Scientist: The target is a DUF977 family protein, with this sequence: MARKKTDKERTLIINRIIELVKEQGRITTNDVVAMFGLHRTTAEKYLRVAVEQGGLVRHGRCGIFRDLRATIDFDLKRFSHNKAAA

The starting design is a 94-residue minibinder: SKIKEILKLIILYLLKIVLIIEEKMGGKKSKELDEINEFLEKLRDSPIKAKKKYKKLKKVYRKLKKIYRKIFKNGDKLIDSNFGEVNELFEKLQ

Backbone model:
Amino acid sequence: MARKKTDKERTLIINRIIELVKEQGRITTNDVVAMFGLHRTTAEKYLRVAVEQGGLVRHGRCGIFRDLRATIDFDLKRFSHNKAAA
Amino acid sequence: SKIKEILKLIILYLLKIVLIIEEKMGGKKSKELDEINEFLEKLRDSPIKAKKKYKKLKKVYRKLKKIYRKIFKNGDKLIDSNFGEVNELFEKLQ
């Protein structure tokens, strides 16, 4: 059972999540669990706050994205990748 | 179908163009761009026939190009590149 995070620890993790998404474009709940050693429910709570505070964008089941443009670039890649032979 | 897949890509590129224009406008609002964005999003999920979707996308493409030329008198390399991608996709449908 992981110990309860302090308000300072939580804030640092959430800010780092926002920084990672802005730098890399995308993050998933599984990424946050793996990177920060959080229980899944805690990771989802932190991501919810990160979306609100960082102005990030949810994109269905694909994760949390930096902005709408990042979601469109993601869709362009995944839909073009399997059909690039055309 | 291949036609539906190409139309999906056209919609995505047009949405991307709208977003890039809005970013370069520095937060200035445009009712015309908002209307185009809303229309494209509705069309993205719409079950209408491909031929009808094609006609609507050609109309949006022309309207968006006019708006872009009005806002950016000297053009923009990134926006022009994305319009080029859309043009290539339209050529594939012919």

Where do they meet?

Colleague: Mainly along a helical stretch of the target. On binder helix 1, Leu12 rests against target Ile72, Asp75, Leu76 and Phe79, and Leu19 against target Leu68, Arg69 and Ile72. Binder Lys16, Glu23 and Arg44 form salt bridges with target Asp73, Arg69 and Asp75, respectively. All structures and binding effects here are predicted rather than measured. Each mutant is compared with its parent, the best design so far.

Scientist: What do Glu5→Leu, Leu9→Ile and Glu23→Asn do together?

Colleague: Predicted binding is much weaker. In the parent, Glu5 grazes target Lys83, Leu9 touches target Phe79, and Glu23 pairs with target Arg69. The mutant cannot be placed reliably, so the three effects stay entangled.

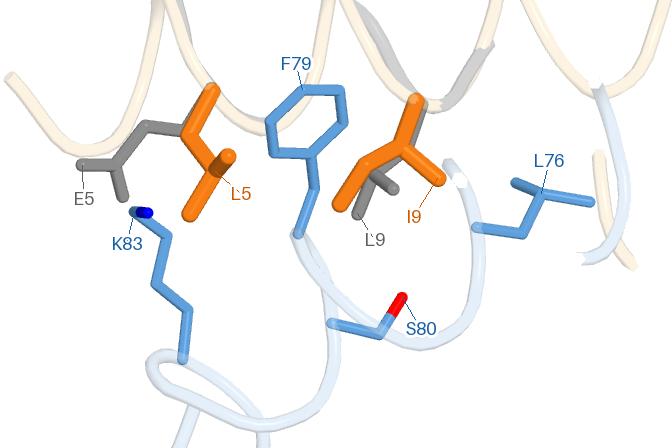
Leu9→Ile and Glu5→Leu overlaid on the parent's pose by target Leu76, Phe79, Ser80 and Lys83, with old side chains gray, new ones orange and target residues blue. Throughout, dashed lines are the polar contacts of just the one model drawn; the text goes by what most predictions agree on, which may be fewer bonds.

Scientist: And Lys16→Val, Glu23→Phe and Arg44→Tyr?

Colleague: That set is predicted to be severely damaging. Uncharged side chains replace all three salt-bridging residues, and no dependable binding mode emerges. Lost charge pairing is a plausible cause.

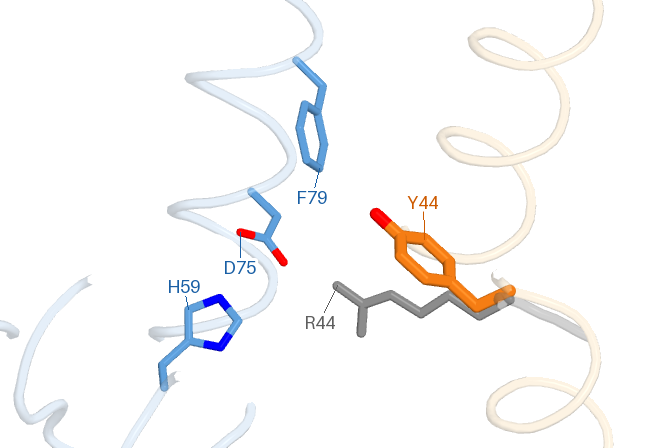
Arg44→Tyr overlaid on the parent's pose by target His59, Asp75 and Phe79.

Scientist: What about Glu23→Met alone?

Colleague: It is predicted to bind far worse. Methionine removes a negative charge near target Asp67, but cannot form the bridge to target Arg69. Docking becomes uncertain, suggesting that the attraction matters more in this parent.

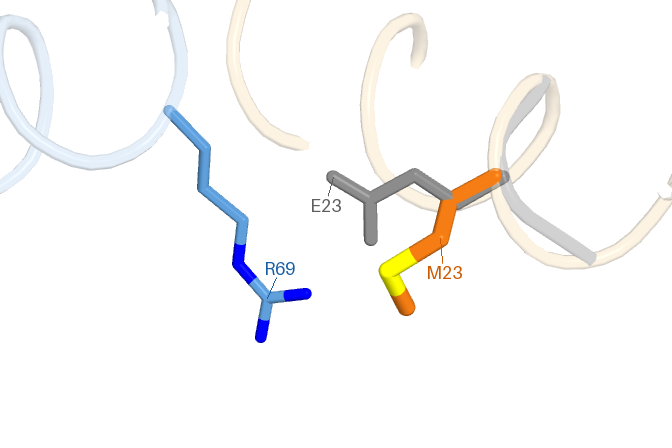
Glu23→Met overlaid on the parent's pose by target Arg69.

Scientist: Lys2→Ile, at the start of helix 1?

Colleague: It is predicted to be tolerated, without gain, so the parent stays. Neither side chain contacts the target steadily.

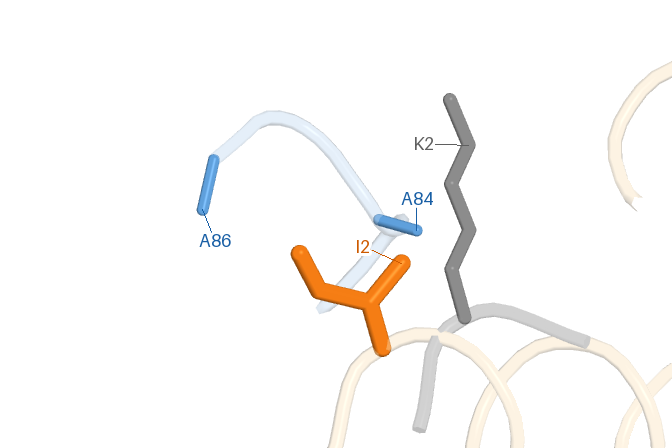
Lys2→Ile with target Ala84 and Ala86.

Scientist: How about Leu12→Ala, Leu19→Arg and Glu23→Leu?

Colleague: The combination is computed to be very unfavorable, with no trustworthy pose. Alanine shortens a central packing group, arginine brings positive charge near target Arg69, and leucine removes that residue's acidic partner. Any could contribute.

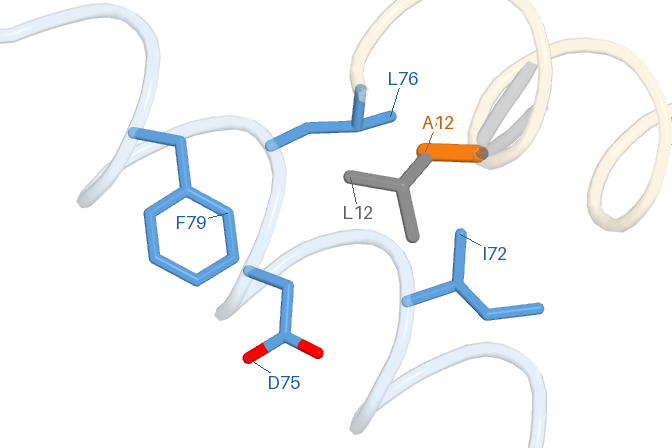
Leu12→Ala overlaid on the parent's pose by target Ile72, Asp75, Leu76 and Phe79.

Scientist: And Lys16→Leu by itself?

Colleague: Predicted binding is far weaker. Leucine cannot replace lysine's bridge to target Asp73, and the binder's placement becomes doubtful. This position probably prefers a positive side chain to a greasy one.

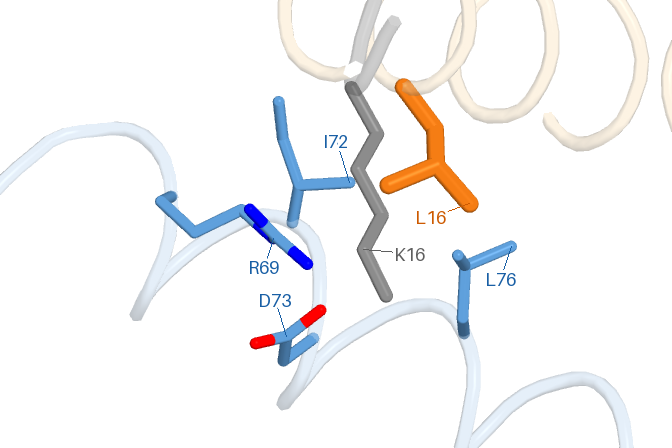
Lys16→Leu with target Arg69, Ile72, Asp73 and Leu76.

Scientist: What happens with Leu12→Arg, Leu19→Ile and Arg44→Asp?

Colleague: This mutant is predicted to bind much worse. Its contacts are unresolved, but it puts charge where Leu12 meets a largely hydrophobic patch, reshapes the side chain by target Leu68, and faces target Asp75 with another acid.

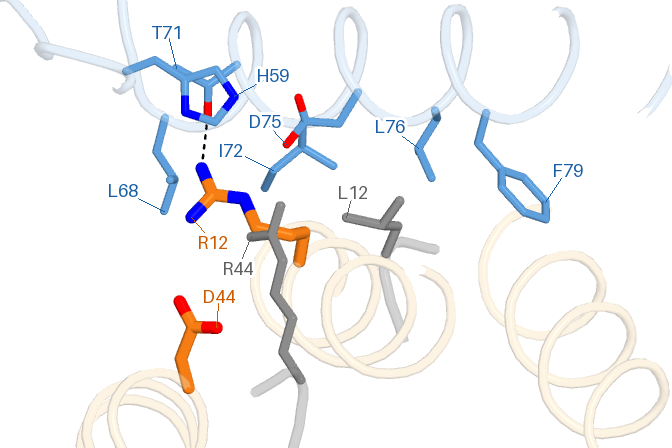
Leu12→Arg and Arg44→Asp with target His59, Leu68, Thr71, Ile72, Asp75, Leu76 and Phe79.

Scientist: Glu5→Asp?

Colleague: Predicted binding is essentially unchanged, and the parent keeps Glu5. Both acids only brush target Lys83, so shortening the side chain probably costs little.

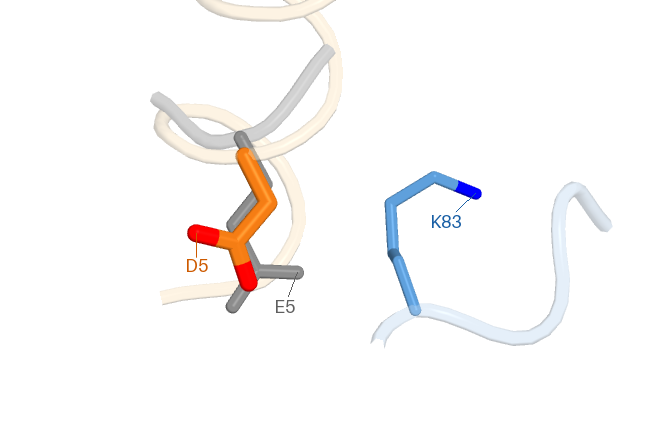
Glu5→Asp with target Lys83.

Scientist: What does Ile20→Trp do on helix 1?

Colleague: It is predicted to be tolerated, but is not carried forward. Isoleucine lies against target Arg69, whereas tryptophan only skims it. Meanwhile binder Arg44 gains packing and hydrogen bonds with target Thr71, perhaps compensating.

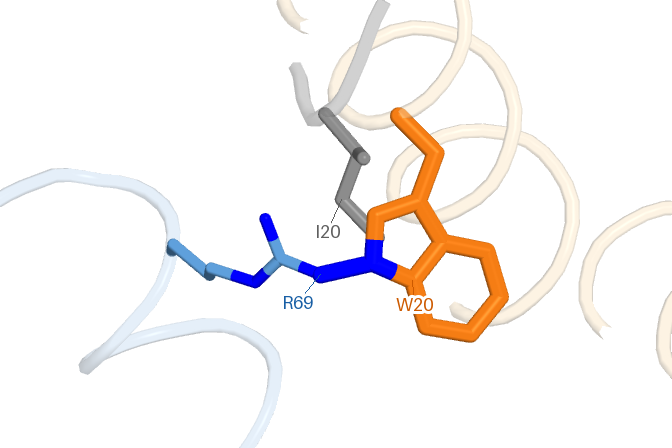
Ile20→Trp with target Arg69.

Scientist: And Glu5→Ile, Lys16→Glu and Glu85→Lys?

Colleague: Together they are predicted to be highly damaging, leaving no credible pose. Binder Glu5 hardly reaches the target, and Glu85, on helix 4, has no lasting contact. Reversing Lys16's charge beside target Asp73 is a likely culprit, though it isn't isolated here.

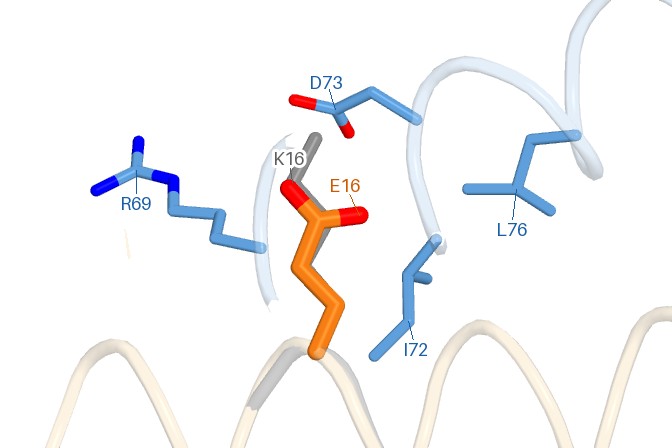
Lys16→Glu overlaid on the parent's pose by target Arg69, Ile72, Asp73 and Leu76.

Scientist: How does Ile20→Phe fare?

Colleague: It is computed to be strongly unfavorable. Isoleucine's packing against target Arg69 gives way to an ill-defined complex. Bulk alone cannot be the reason, since the larger tryptophan is tolerated, and the contacts don't explain the difference.

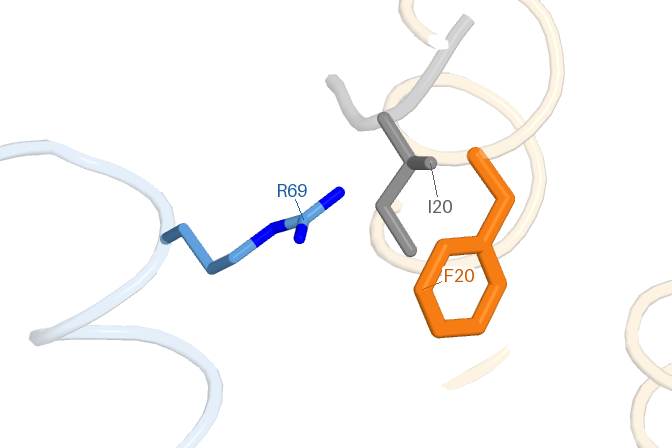
Ile20→Phe with target Arg69.

Scientist: Lys92→Val, on helix 4?

Colleague: Predicted binding is weaker. Neither residue touches the target consistently, and binder Glu23 even gains packing against target Arg69, so the contacts leave this unexplained.

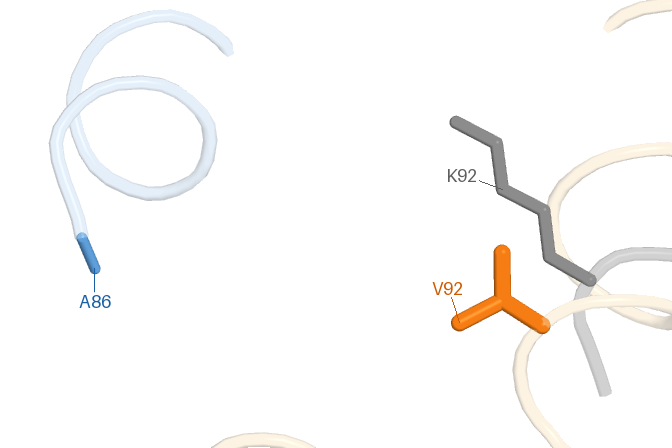
Lys92→Val with target Ala86.

Scientist: What about Glu5→Ile, Lys8→Gln and Asn37→Gln?

Colleague: That set is predicted to be advantageous, and the mutant becomes the parent. Ile5 settles against target Asn82 where glutamate only grazes target Lys83, Gln8 keeps lysine's contact with target Phe79, and the longer Gln37 reaches target Leu68 from helix 2.

Binder Leu15 and Glu41 also gain contacts with target Ile72 and Leu68, respectively. In exchange, binder Leu19 leaves target Ile72, binder Ile20 leaves target Arg69, and binder Lys16 loses its bridge and sits near that same positive arginine. Broader packing may outweigh these costs, but no single replacement can take the credit.

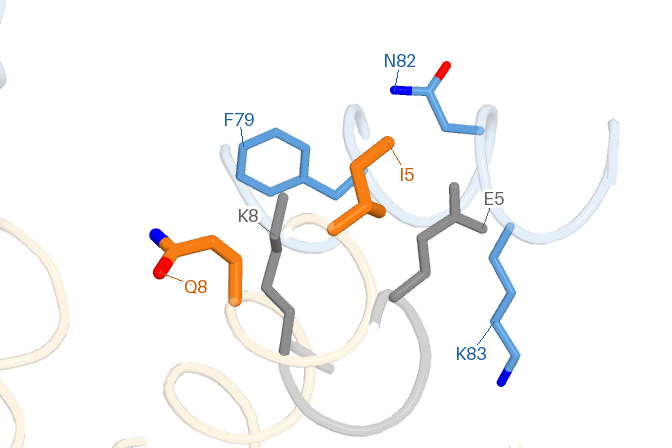
Glu5→Ile and Lys8→Gln with target Phe79, Asn82 and Lys83.

Scientist: On that parent, what does Leu19→Phe do?

Colleague: It is predicted to bind far worse. The ring keeps leucine's contacts with target Leu68 and Arg69 and adds Ile72, while binder Glu23 bridges to target Arg69. However, binder Gln37 loses target Leu68, and binder Arg44 loses a hydrogen bond to the target's Thr71 backbone. The extra bulk may displace helix 2.

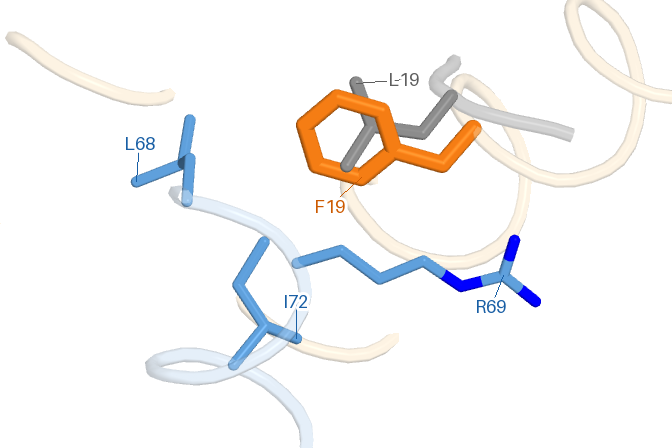
Leu19→Phe with target Leu68, Arg69 and Ile72.

Scientist: And Ala50→Pro and Ile71→Tyr in binder helix 3, with Lys77→Pro in helix 4?

Colleague: They are computed to be very unfavorable together. None of these positions holds a target contact before or after. Binder Lys16 and Glu23 regain their bridges, but helix 2 loses its contacts with target Leu68 and the Thr71 backbone. Proline can disrupt helices, so a distorted fold is one possibility.

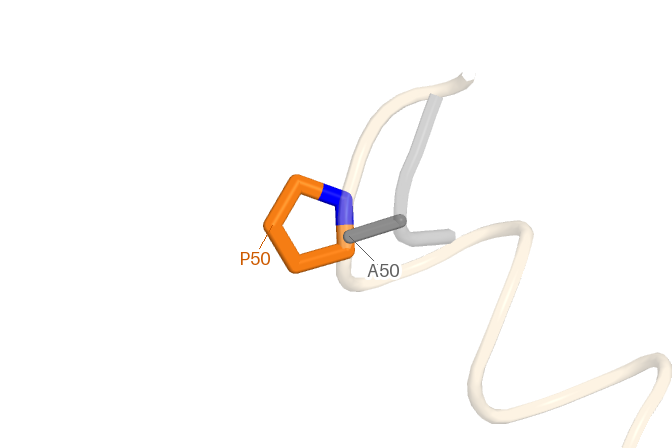
Ala50→Pro, with no target residue near enough to draw.

Scientist: How about Lys92→Glu?

Colleague: Predicted binding is stronger, and the replacement is kept. In its parent, Lys92 lies near target Lys83, positive against positive; glutamate makes a salt bridge instead. Binder Ile5 adds contacts with target Phe79 and Lys83, and binder Leu9 with target Leu76, although binder Leu12 loses target Phe79. Valine's predicted cost in the earlier parent suggests that supplying an acid matters, beyond removing lysine.

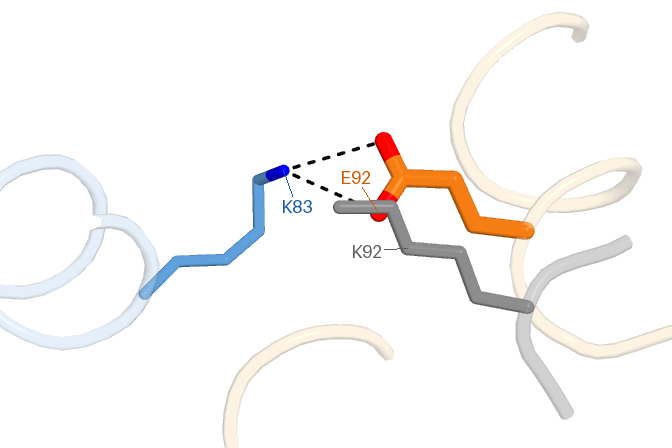
Lys92→Glu with target Lys83.

Scientist: And Leu64→Asn, in helix 3?

Colleague: It is predicted to be severely damaging. Binder Leu64 has no regular target contact, yet the mutant lacks a reliable pose. A small polar residue may weaken the binder's own hydrophobic packing.

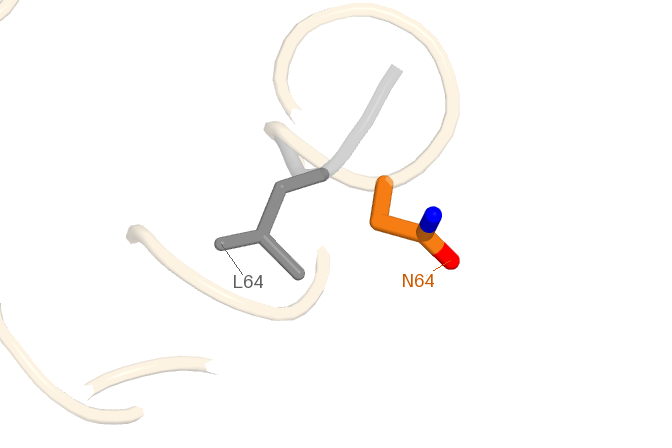
Leu64→Asn, with no target residue within drawing range.

Scientist: Which design comes out best?

Colleague: The one carrying Glu5→Ile, Lys8→Gln, Asn37→Gln and Lys92→Glu. It is predicted to bind far better than the start, with a confidently modelled interface. Its sequence is: SKIKIILQLIILYLLKIVLIIEEKMGGKKSKELDEIQEFLEKLRDSPIKAKKKYKKLKKVYRKLKKIYRKIFKNGDKLIDSNFGEVNELFEELQ

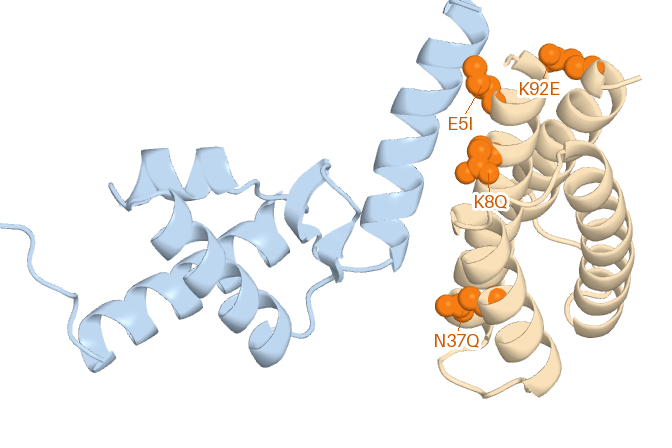
The final complex, with the target pale blue, the binder pale orange and side chains that differ from the start as orange spheres.

Scientist: So what does this target want from a binder?

Colleague: The predictions favor a hydrophobic face on helix 1, made of Ile5, Leu9, Leu12, Tyr13, Leu15 and Leu19, covering the target from Leu68 to Lys83. Polar side chains flank it: Gln8 against target Phe79, Gln37 and Glu41 against target Leu68, Arg44 bonding to target Thr71 and Asp75, and an acid at position 92 pairing with target Lys83.

They also favor keeping binder Lys16 and Glu23, although neither retains its salt bridge in the best design. They disfavor phenylalanine at binder positions 19 and 20, valine at 92 and asparagine at 64. Combined replacements argue, less directly, against shrinking or charging Leu12, replacing Arg44, or putting prolines in the supporting helices.